# Fitting a nanobody to a nucleotidyltransferase substrate binding protein

The surface this nanobody covers is a patch of helices and loops, where exposed backbone offers hydrogen bonds beside leucine and aromatic side chains. It belongs to a Pasteurellaceae nucleotidyltransferase substrate binding protein of the TIGR01987 family. All structures and outcomes here are computed rather than measured, with each effect judged by comparing predicted interfaces.

Target sequence: MVEQITRLKQRFEHYQKALTQLMEAVEKYSNTQENIIKEGLIQRFEFTHELAWKLMKDILQYEGDFEGGSRTTTRQAFNLGYISQGEIWMEMIKTRNLTVHTYNEDILEDEFNKIISQYFPLLVEFKQKVETLCQNLD

Starting nanobody: EVQLVESGGGLVQPGGSLRLSCAASGFTRKSNIMSWVRQAPGKGLEWIGRILILQVVLYNPSLQSLVTISRDNSKNTLYLQMNSLRAEDTATYYCARSDVYTLEMDYWGQGTTVTVSS

Here is the predicted structure of the unmutated complex.
């Protein structure tokens, strides 16, 4: 229990740092025309999302004897009320799988816009949720 | 071995308040998700709500204005605060532990009886 709380808080610190870097990119470059900058923002999203679902897993392992990959973890975090909009969170998993090593401008533009308009606000919402949960830890 | 023991039931007047407790003993390492359920005489089970160890509560919407669920993790104790009680709240109240995967209740207490009567 104490070891699990420490791991959860450490991963939350990493998540906050990653989200801050993504937020800076969203604020500065949301209207960019430069594909290399869009790719960089997408990479910050991918890193931040990796930390998000692993943080969900830490939370679920605090609730009980839980194991699962990103899809199972995300589904159960939604079922327990730790995240909202489970379908959009599941789309984030697909987005990470589609953008690797492509020069298709339509896919790049679509993913960039989805991150800014749909995914980033949910990552901020999740940070706020975990912040509240950490304040209530025993 | 996991044991759940409810307490705090009894006779209360309409409009009154009552706080039920559920003491958990043994290890609950498989799941820390706890629920309150009630059963009125001659009726089926009615789910009241669920609380997670991180204090996230989900209520039955029809009962949310009547009840407050809380837990003291240092004492392994679950609470149900009930206010503005009516005769229809007369029931046996159970606490239960839910499975972390399915959310199905796998361990139940013996129950405590609440009677709301003039």
């Amino acid at each position: 229990m104490v070891e699990q709380i420490t791991r959860l808080k450490q991963r939350f610190e990493h998540y906050q740092k990653a989200l801050t870097q993504l937020m800076e990119a969203v604020e500065k470059y949301s209207n960019t025309q430069e594909n290399i900058i869009k790719e960089g923002l997408i990479q910050r999203f991918e890193f931040t999302h990796e930390l998000a679902w692993k943080l969900m897993k830490d939370i679920l392992q605090y609730e009980g004897d839980f194991e699962g990959g990103s899809r199972t973890t995300t589904r159960q975090a939604f079922n327990l009320g730790y995240i909202s909009q489970g379908e959009i969170w599941m789309e984030m998993i697909k987005t990470r799988n589609l953008t690797v090593h492509t020069y298709n401008e339509d896919i790049l533009e679509d993913e960039f816009n989805k991150i800014i308009s749909q995914y980033f606000p949910l990552l901020v919402e999740f940070k706020q949720k975990v912040e509240t949960l950490c304040q209530n830890l025993d | 071995e996991v044991q759940l023991v409810e307490s705090g039931g009894g006779l209360v007047q309409p409009g009154g308040s009552l706080r039920l407790s559920c003491a958990a003993s043994g290890f609950t390492r498989k799941s820390n998700i706890m629920s309150w359920v009630r059963q009125a005489p001659g009726k089926g089970l009615e789910w009241i709500g669920r609380i997670l160890i991180l204090q996230v509560v989900l209520y039955n919407p029809s009962l949310q204005s009547l009840v407050t669920i809380s837990r003291d993790n240092s004492k392994n104790t679950l609470y149900l605060q009930m206010n503005s009680l009516r005769a229809e709240d007369t029931a046996t109240y159970y606490c239960a532990r839910s499975d972390v995967y399915t959310l199905e209740m796998d361990y139940w207490g013996q129950g405590t009886t609440v009677t709301v009567s003039s």

Numbering runs sequentially along each chain, without an antibody scheme. Mutations are always in the binder, whose binding loops are CDR1, CDR2 and CDR3. Each variant is built on and compared with the best design so far, called the reference.

## CDR2 and the surface around target Tyr62 and Tyr82

Changing isoleucine 53 to lysine leaves predicted binding about the same, so the starting design remains the reference. Both residues rest against target Tyr62 and hydrogen-bond through their backbone to Glu63. Lysine trades packing on target Glu63 for Met1, and binder Leu52 also loses its Glu63 contact.

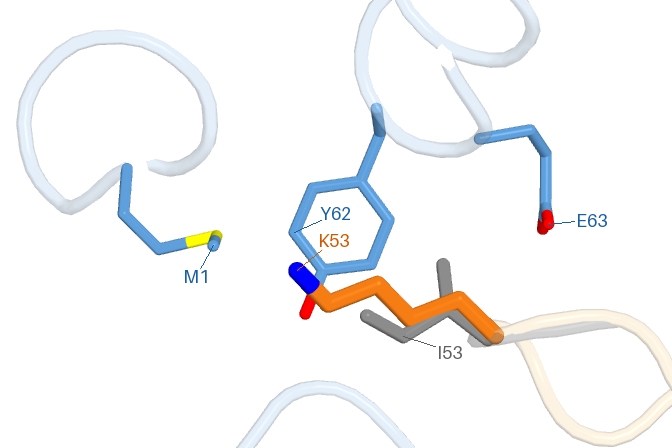
Isoleucine 53 to lysine, with the old side chain gray, the new one orange, and target Met1, Tyr62 and Glu63 blue. Throughout, dashed lines are the polar contacts of just the one model drawn; a bond that most other predictions lack is treated as absent in the text.

Leucine 52 to arginine with tyrosine 101 to histidine gives a poorer predicted binder. Leu52 lies against target Glu63, Leu80 and Tyr82, while Tyr101 engages Asp65, Phe66, Glu67 and Gln76. The variant cannot be placed reliably, so its contacts are unknown.

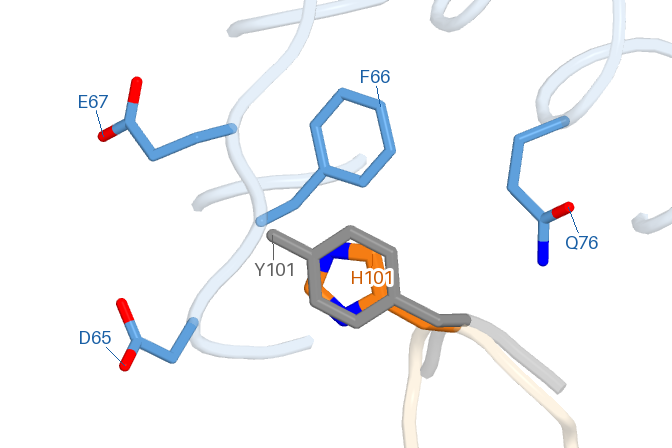
Tyrosine 101 to histidine, with target Asp65, Phe66, Glu67 and Gln76.

Valine 56 to leucine is expected to enhance affinity, and this variant becomes the reference. Valine only grazes the target, whereas leucine settles against its Gly81 and Tyr82, probably thanks to the longer hydrophobic side chain. Binder Arg50 also gains a hydrogen bond to the backbone of target Asn79.

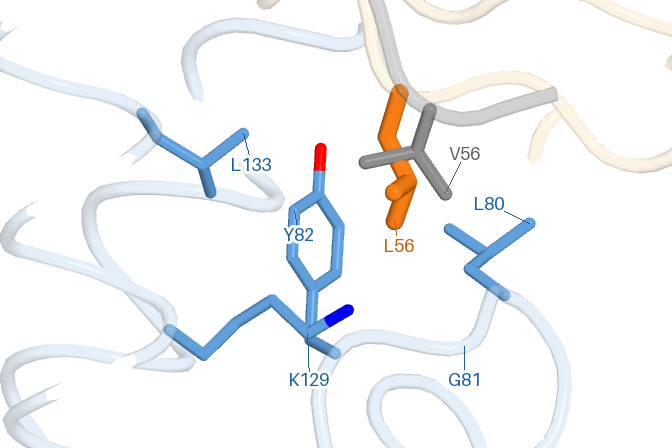
Valine 56 to leucine, with target Leu80, Gly81, Tyr82, Lys129 and Leu133.

## Along the target loop from Gly64 to Glu67

With leucine 52 to glycine and tyrosine 101 to glutamine, the modelled interaction gets stronger, and both are carried forward. Glycine gives up leucine's packing. Glutamine keeps tyrosine's contacts with target Phe66, Glu67 and Gln76, but not its hydrogen bond to Asp65. Binder Ile33, Leu54 and Val100 gain contacts with target Glu63, Asn136 and Gly64, respectively, so less bulk may let neighbouring residues settle closer.

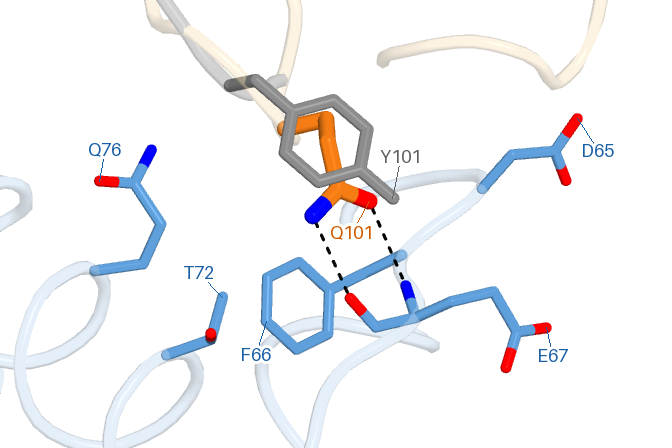
Tyrosine 101 to glutamine, with target Asp65, Phe66, Glu67 and Gln76.

Pairing arginine 29 to lysine with glutamine 101 to tyrosine makes predicted binding weaker. Position 29 exchanges contacts with target Met1 and Gln4 for a backbone hydrogen bond with Asp65. Tyrosine recovers its own bond to Asp65, but binder Val100 loses its packing on that loop and Leu54 its bond to target Asn136. These losses may outweigh the gains.

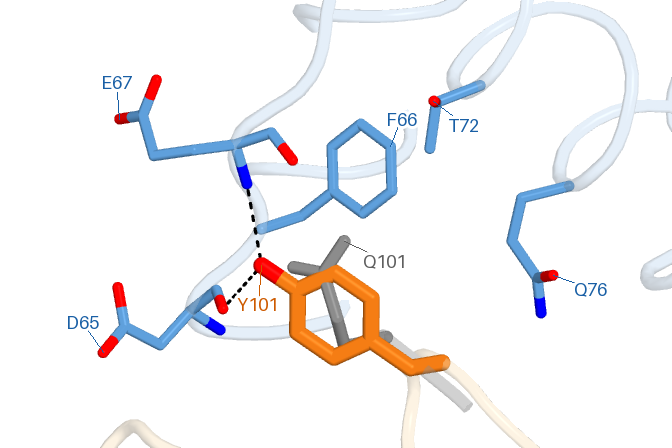
Glutamine 101 to tyrosine, with target Asp65, Phe66, Glu67 and Gln76.

Isoleucine 53 to asparagine plus glutamine 101 to valine is expected to reduce affinity sharply. Position 53 keeps its contacts. Valine, short and nonpolar, loses the packing on target Phe66 and the hydrogen bond to the Glu67 backbone. Binder Asn32 and Leu54 also lose hydrogen bonds.

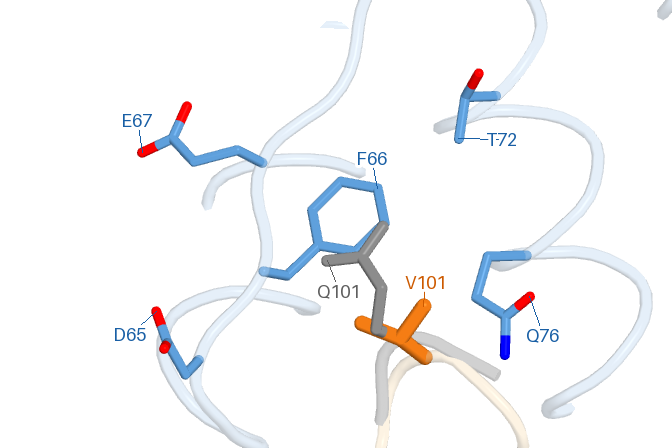
Glutamine 101 to valine, with target Asp65, Phe66, Glu67 and Gln76.

Asparagine 32 to arginine with glutamine 101 to proline yields a much poorer predicted binder. Asn32 hydrogen-bonds to the backbone of target Tyr62 and Glu63, while arginine hardly meets the surface. Proline touches target Asp65 but lets go of Phe66 and Glu67. Binder Asp99 also ends up near target Asp65, where the negative charges may repel.

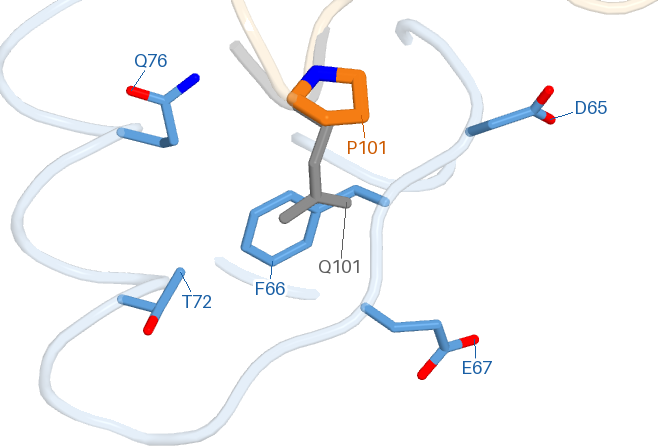
Glutamine 101 to proline, with target Asp65, Phe66, Glu67 and Gln76.

## Around target Tyr82 and Glu63

After lysine 30 to methionine and leucine 56 to glutamate, predicted binding is weaker. Position 30 keeps its backbone bond with target Asp65. Glutamate still lies against target Gly81 and Tyr82 and adds a salt bridge to Lys129, which may not repay the cost of partly burying a charge. Binder Asn32 also loses a hydrogen bond to target Glu63.

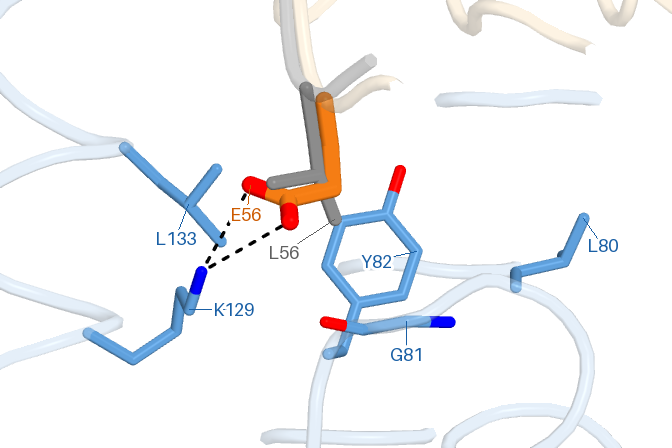
Leucine 56 to glutamate, with target Gly81, Tyr82 and Lys129.

Combining asparagine 32 to threonine with valine 100 to glutamine makes the modelled interaction far weaker. Threonine holds target Glu63 but misses the Tyr62 backbone. Gln100 reaches the backbone of target Leu60 yet gives up valine's packing on Phe66, and binder Gln101 loses its bond to target Gln76. Either mutation could be responsible.

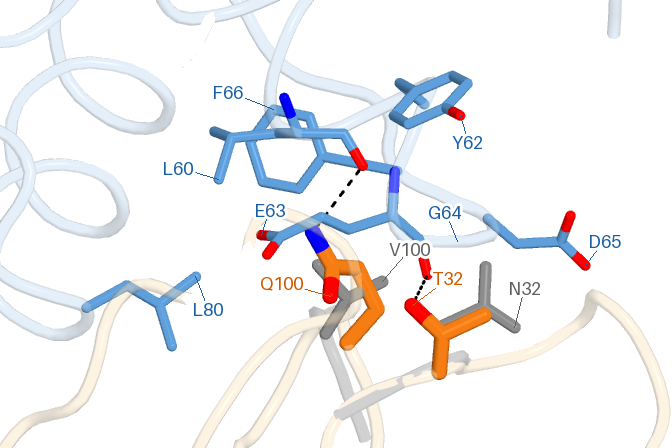
Valine 100 to glutamine and asparagine 32 to threonine, with target Leu60, Tyr62, Glu63 and Phe66.

## The patch at target Asn79 and Leu80

Together, isoleucine 53 to leucine, valine 57 to alanine and leucine 58 to valine give a better predicted binder, the new reference. Position 53 keeps its contacts, and 57 has no lasting ones before or after. Val58 rests on target Leu80, which leucine only brushed, and binder Leu103 gains target Asn79. This suggests a closer fit, though no single mutation can be credited.

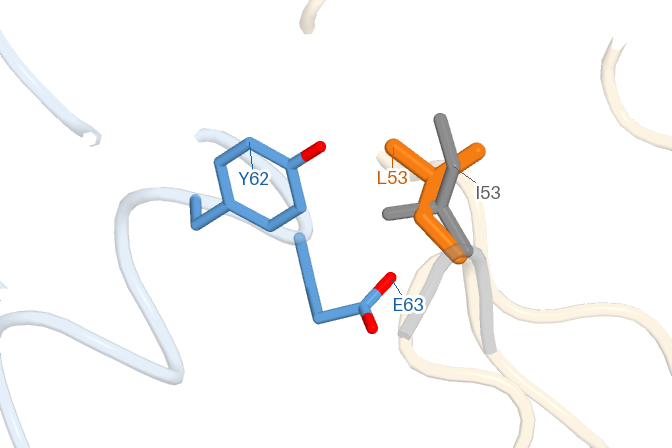
Isoleucine 53 to leucine, with target Tyr62 and Glu63.

Valine 58 to tryptophan with threonine 102 to glutamine is expected to reduce affinity greatly. Tryptophan lies on target Gly81 instead of Leu80, while position 102 still only skims Gln76. The large ring may fit poorly, but the contacts do not explain so large a drop.

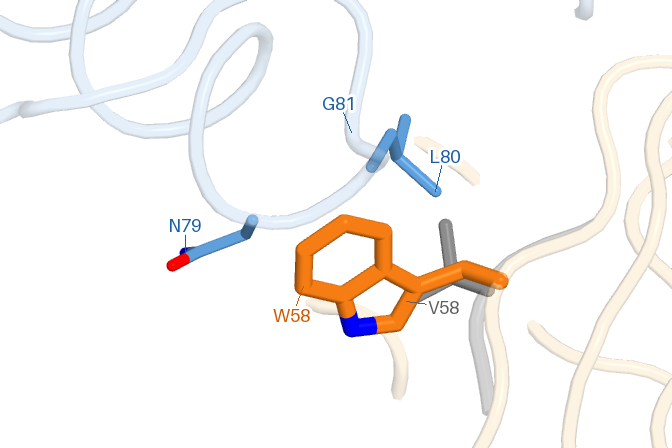
Valine 58 to tryptophan, with target Asn79, Leu80 and Gly81.

With serine 31 to arginine and leucine 103 to phenylalanine, predicted binding is weaker. Position 31 stays at the fringe of the interface. Phenylalanine keeps target Asn79 and Leu80 and adds Gln76, but binder Asn32 loses its backbone pairing with target Glu63, which may matter more.

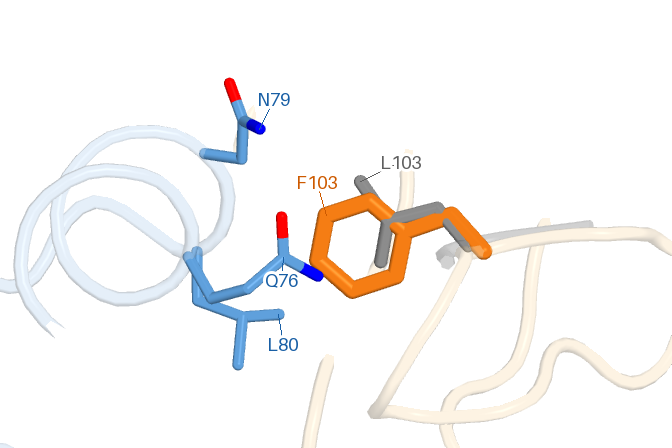
Leucine 103 to phenylalanine, with target Gln76, Asn79 and Leu80.

Arginine 50 to glutamine plus valine 58 to serine leaves the modelled interaction essentially unchanged, and the reference stays. Glutamine reproduces arginine's contacts with target Asn79 and Leu80, suggesting the charge is dispensable. Serine loses valine's packing, perhaps offset by new contacts from binder Leu56 and Val100 to target Lys129 and Leu60.

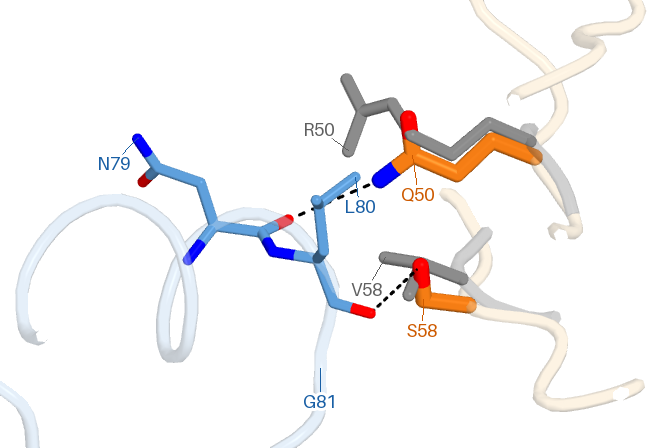
Arginine 50 to glutamine and valine 58 to serine, with target Asn79, Leu80 and Gly81.

## CDR2 and CDR3 against the target helices

Glycine 52 to tyrosine with leucine 54 to valine makes a poorer predicted binder. Tyrosine adds contacts with target Glu63, Leu80 and Tyr82, but binder Ile33 and Arg50 lose their packing there, as though crowded out. Valine gains target Leu133 and drops the backbone bond to Asn136.

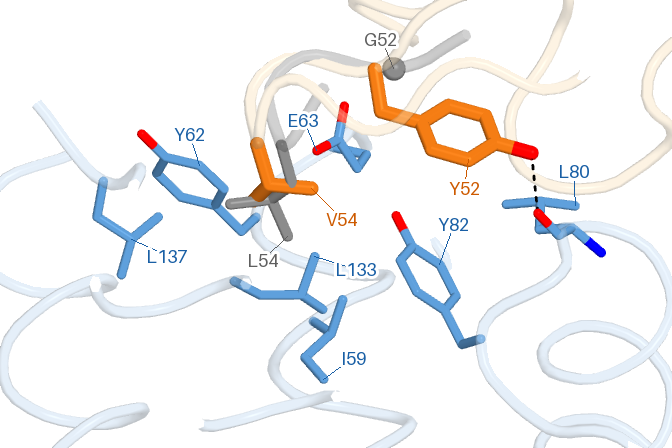
Leucine 54 to valine and glycine 52 to tyrosine, with target Tyr62, Glu63, Leu80, Tyr82 and Leu133.

When arginine 29 to asparagine, serine 31 to asparagine and leucine 103 to tyrosine are combined, predicted binding is much weaker. In the reference, Arg29 bonds with the backbone of target Asp65, Ser31 is peripheral, and Leu103 covers target Asn79 and Leu80. The variant's placement is too uncertain to explain the loss.

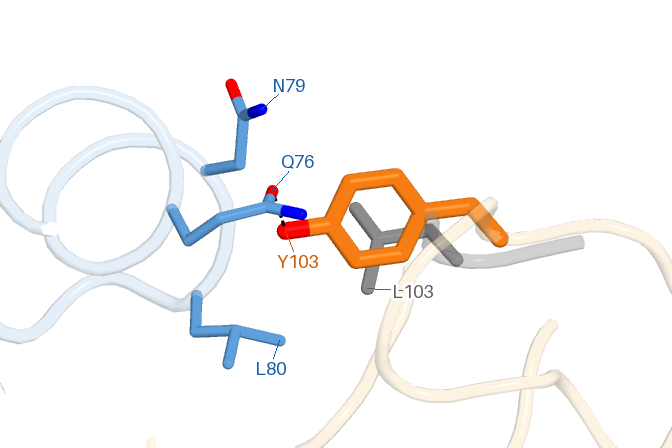
Leucine 103 to tyrosine, with target Gln76, Asn79 and Leu80.

Leucine 54 to histidine, glutamine 101 to methionine and leucine 103 to methionine are jointly expected to reduce affinity. Histidine's packing shifts from target Tyr62 and Leu137 to Glu63, Tyr82 and Leu133, and Met103 adds target Gln76. Met101 touches target Glu67 but lacks glutamine's hydrogen-bonding amide, one plausible cost.

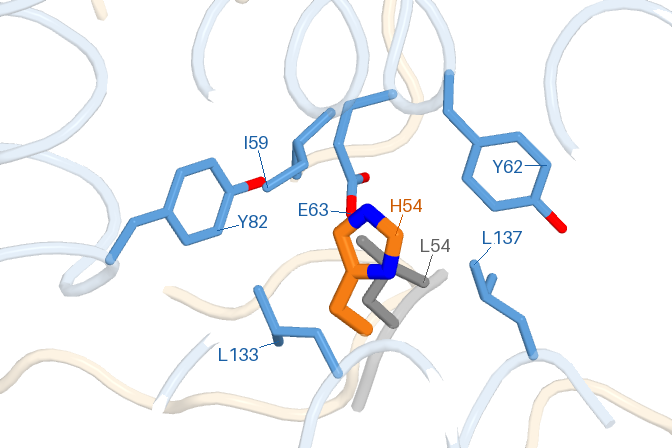
Leucine 54 to histidine, with target Tyr62, Glu63, Tyr82, Leu133 and Leu137.

With valine 58 to alanine and aspartate 106 to glutamate, the modelled interaction gets weaker. Alanine still meets target Leu80, and neither residue at 106 makes steady contact, so the mutated sites explain little. Elsewhere, binder Asn32 loses its backbone pairing with target Glu63.

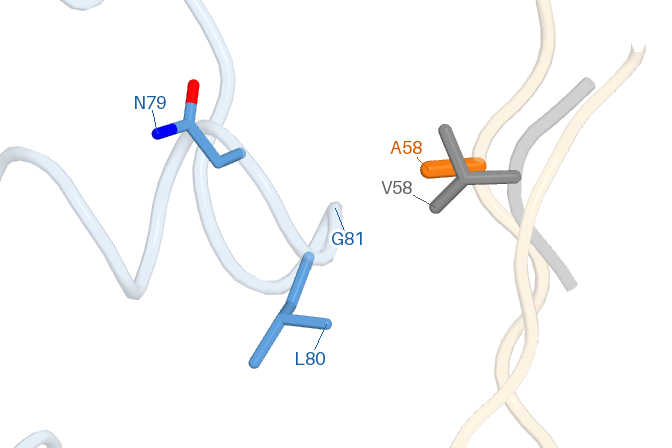
Valine 58 to alanine, with target Asn79, Leu80 and Gly81.

## The whole interface

The best design carries Gly52, Leu53, Leu56, Ala57, Val58 and Gln101. Its predicted binding is far stronger than the starting nanobody's, and its interface is modelled with confidence.

Final nanobody: EVQLVESGGGLVQPGGSLRLSCAASGFTRKSNIMSWVRQAPGKGLEWIGRIGLLQLAVYNPSLQSLVTISRDNSKNTLYLQMNSLRAEDTATYYCARSDVQTLEMDYWGQGTTVTVSS

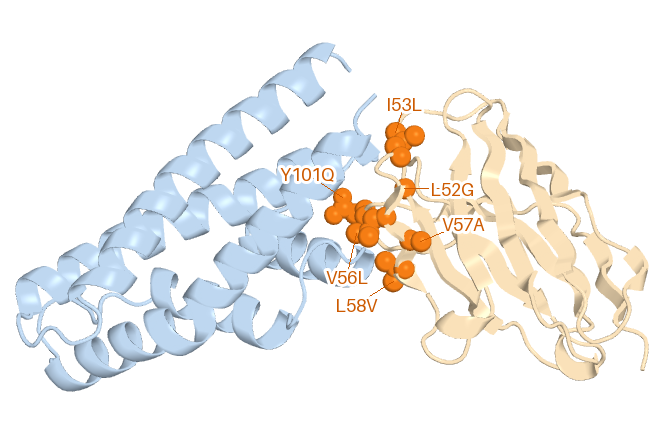
The final complex, with the target pale blue, the binder pale orange and side chains that differ from the start as orange spheres.

The predictions favor a binder that hydrogen-bonds along the target backbone from Glu63 to Glu67. The binder's backbone does this at positions 29 and 30, joined by the amide-bearing Asn32 and Gln101, while a compact Val100 packs on the same loop.

They also favor moderately sized aliphatic side chains: binder leucines 53 and 54 on target Tyr62, Leu56 on target Gly81 and Tyr82, and Ile33, Val58 and Leu103 around target Leu80, with glycine leaving room at 52. Only the benefit of Leu56 is seen in isolation; the other preferences are inferred from contacts and combined mutations.

On the same evidence, the choices to avoid are bulky residues at 52, aromatic rings at 58 or 103, a negative charge at 56, and replacing the amides at 32 and 101. Extra contacts tend not to help predicted binding when existing hydrogen bonds are lost along the way.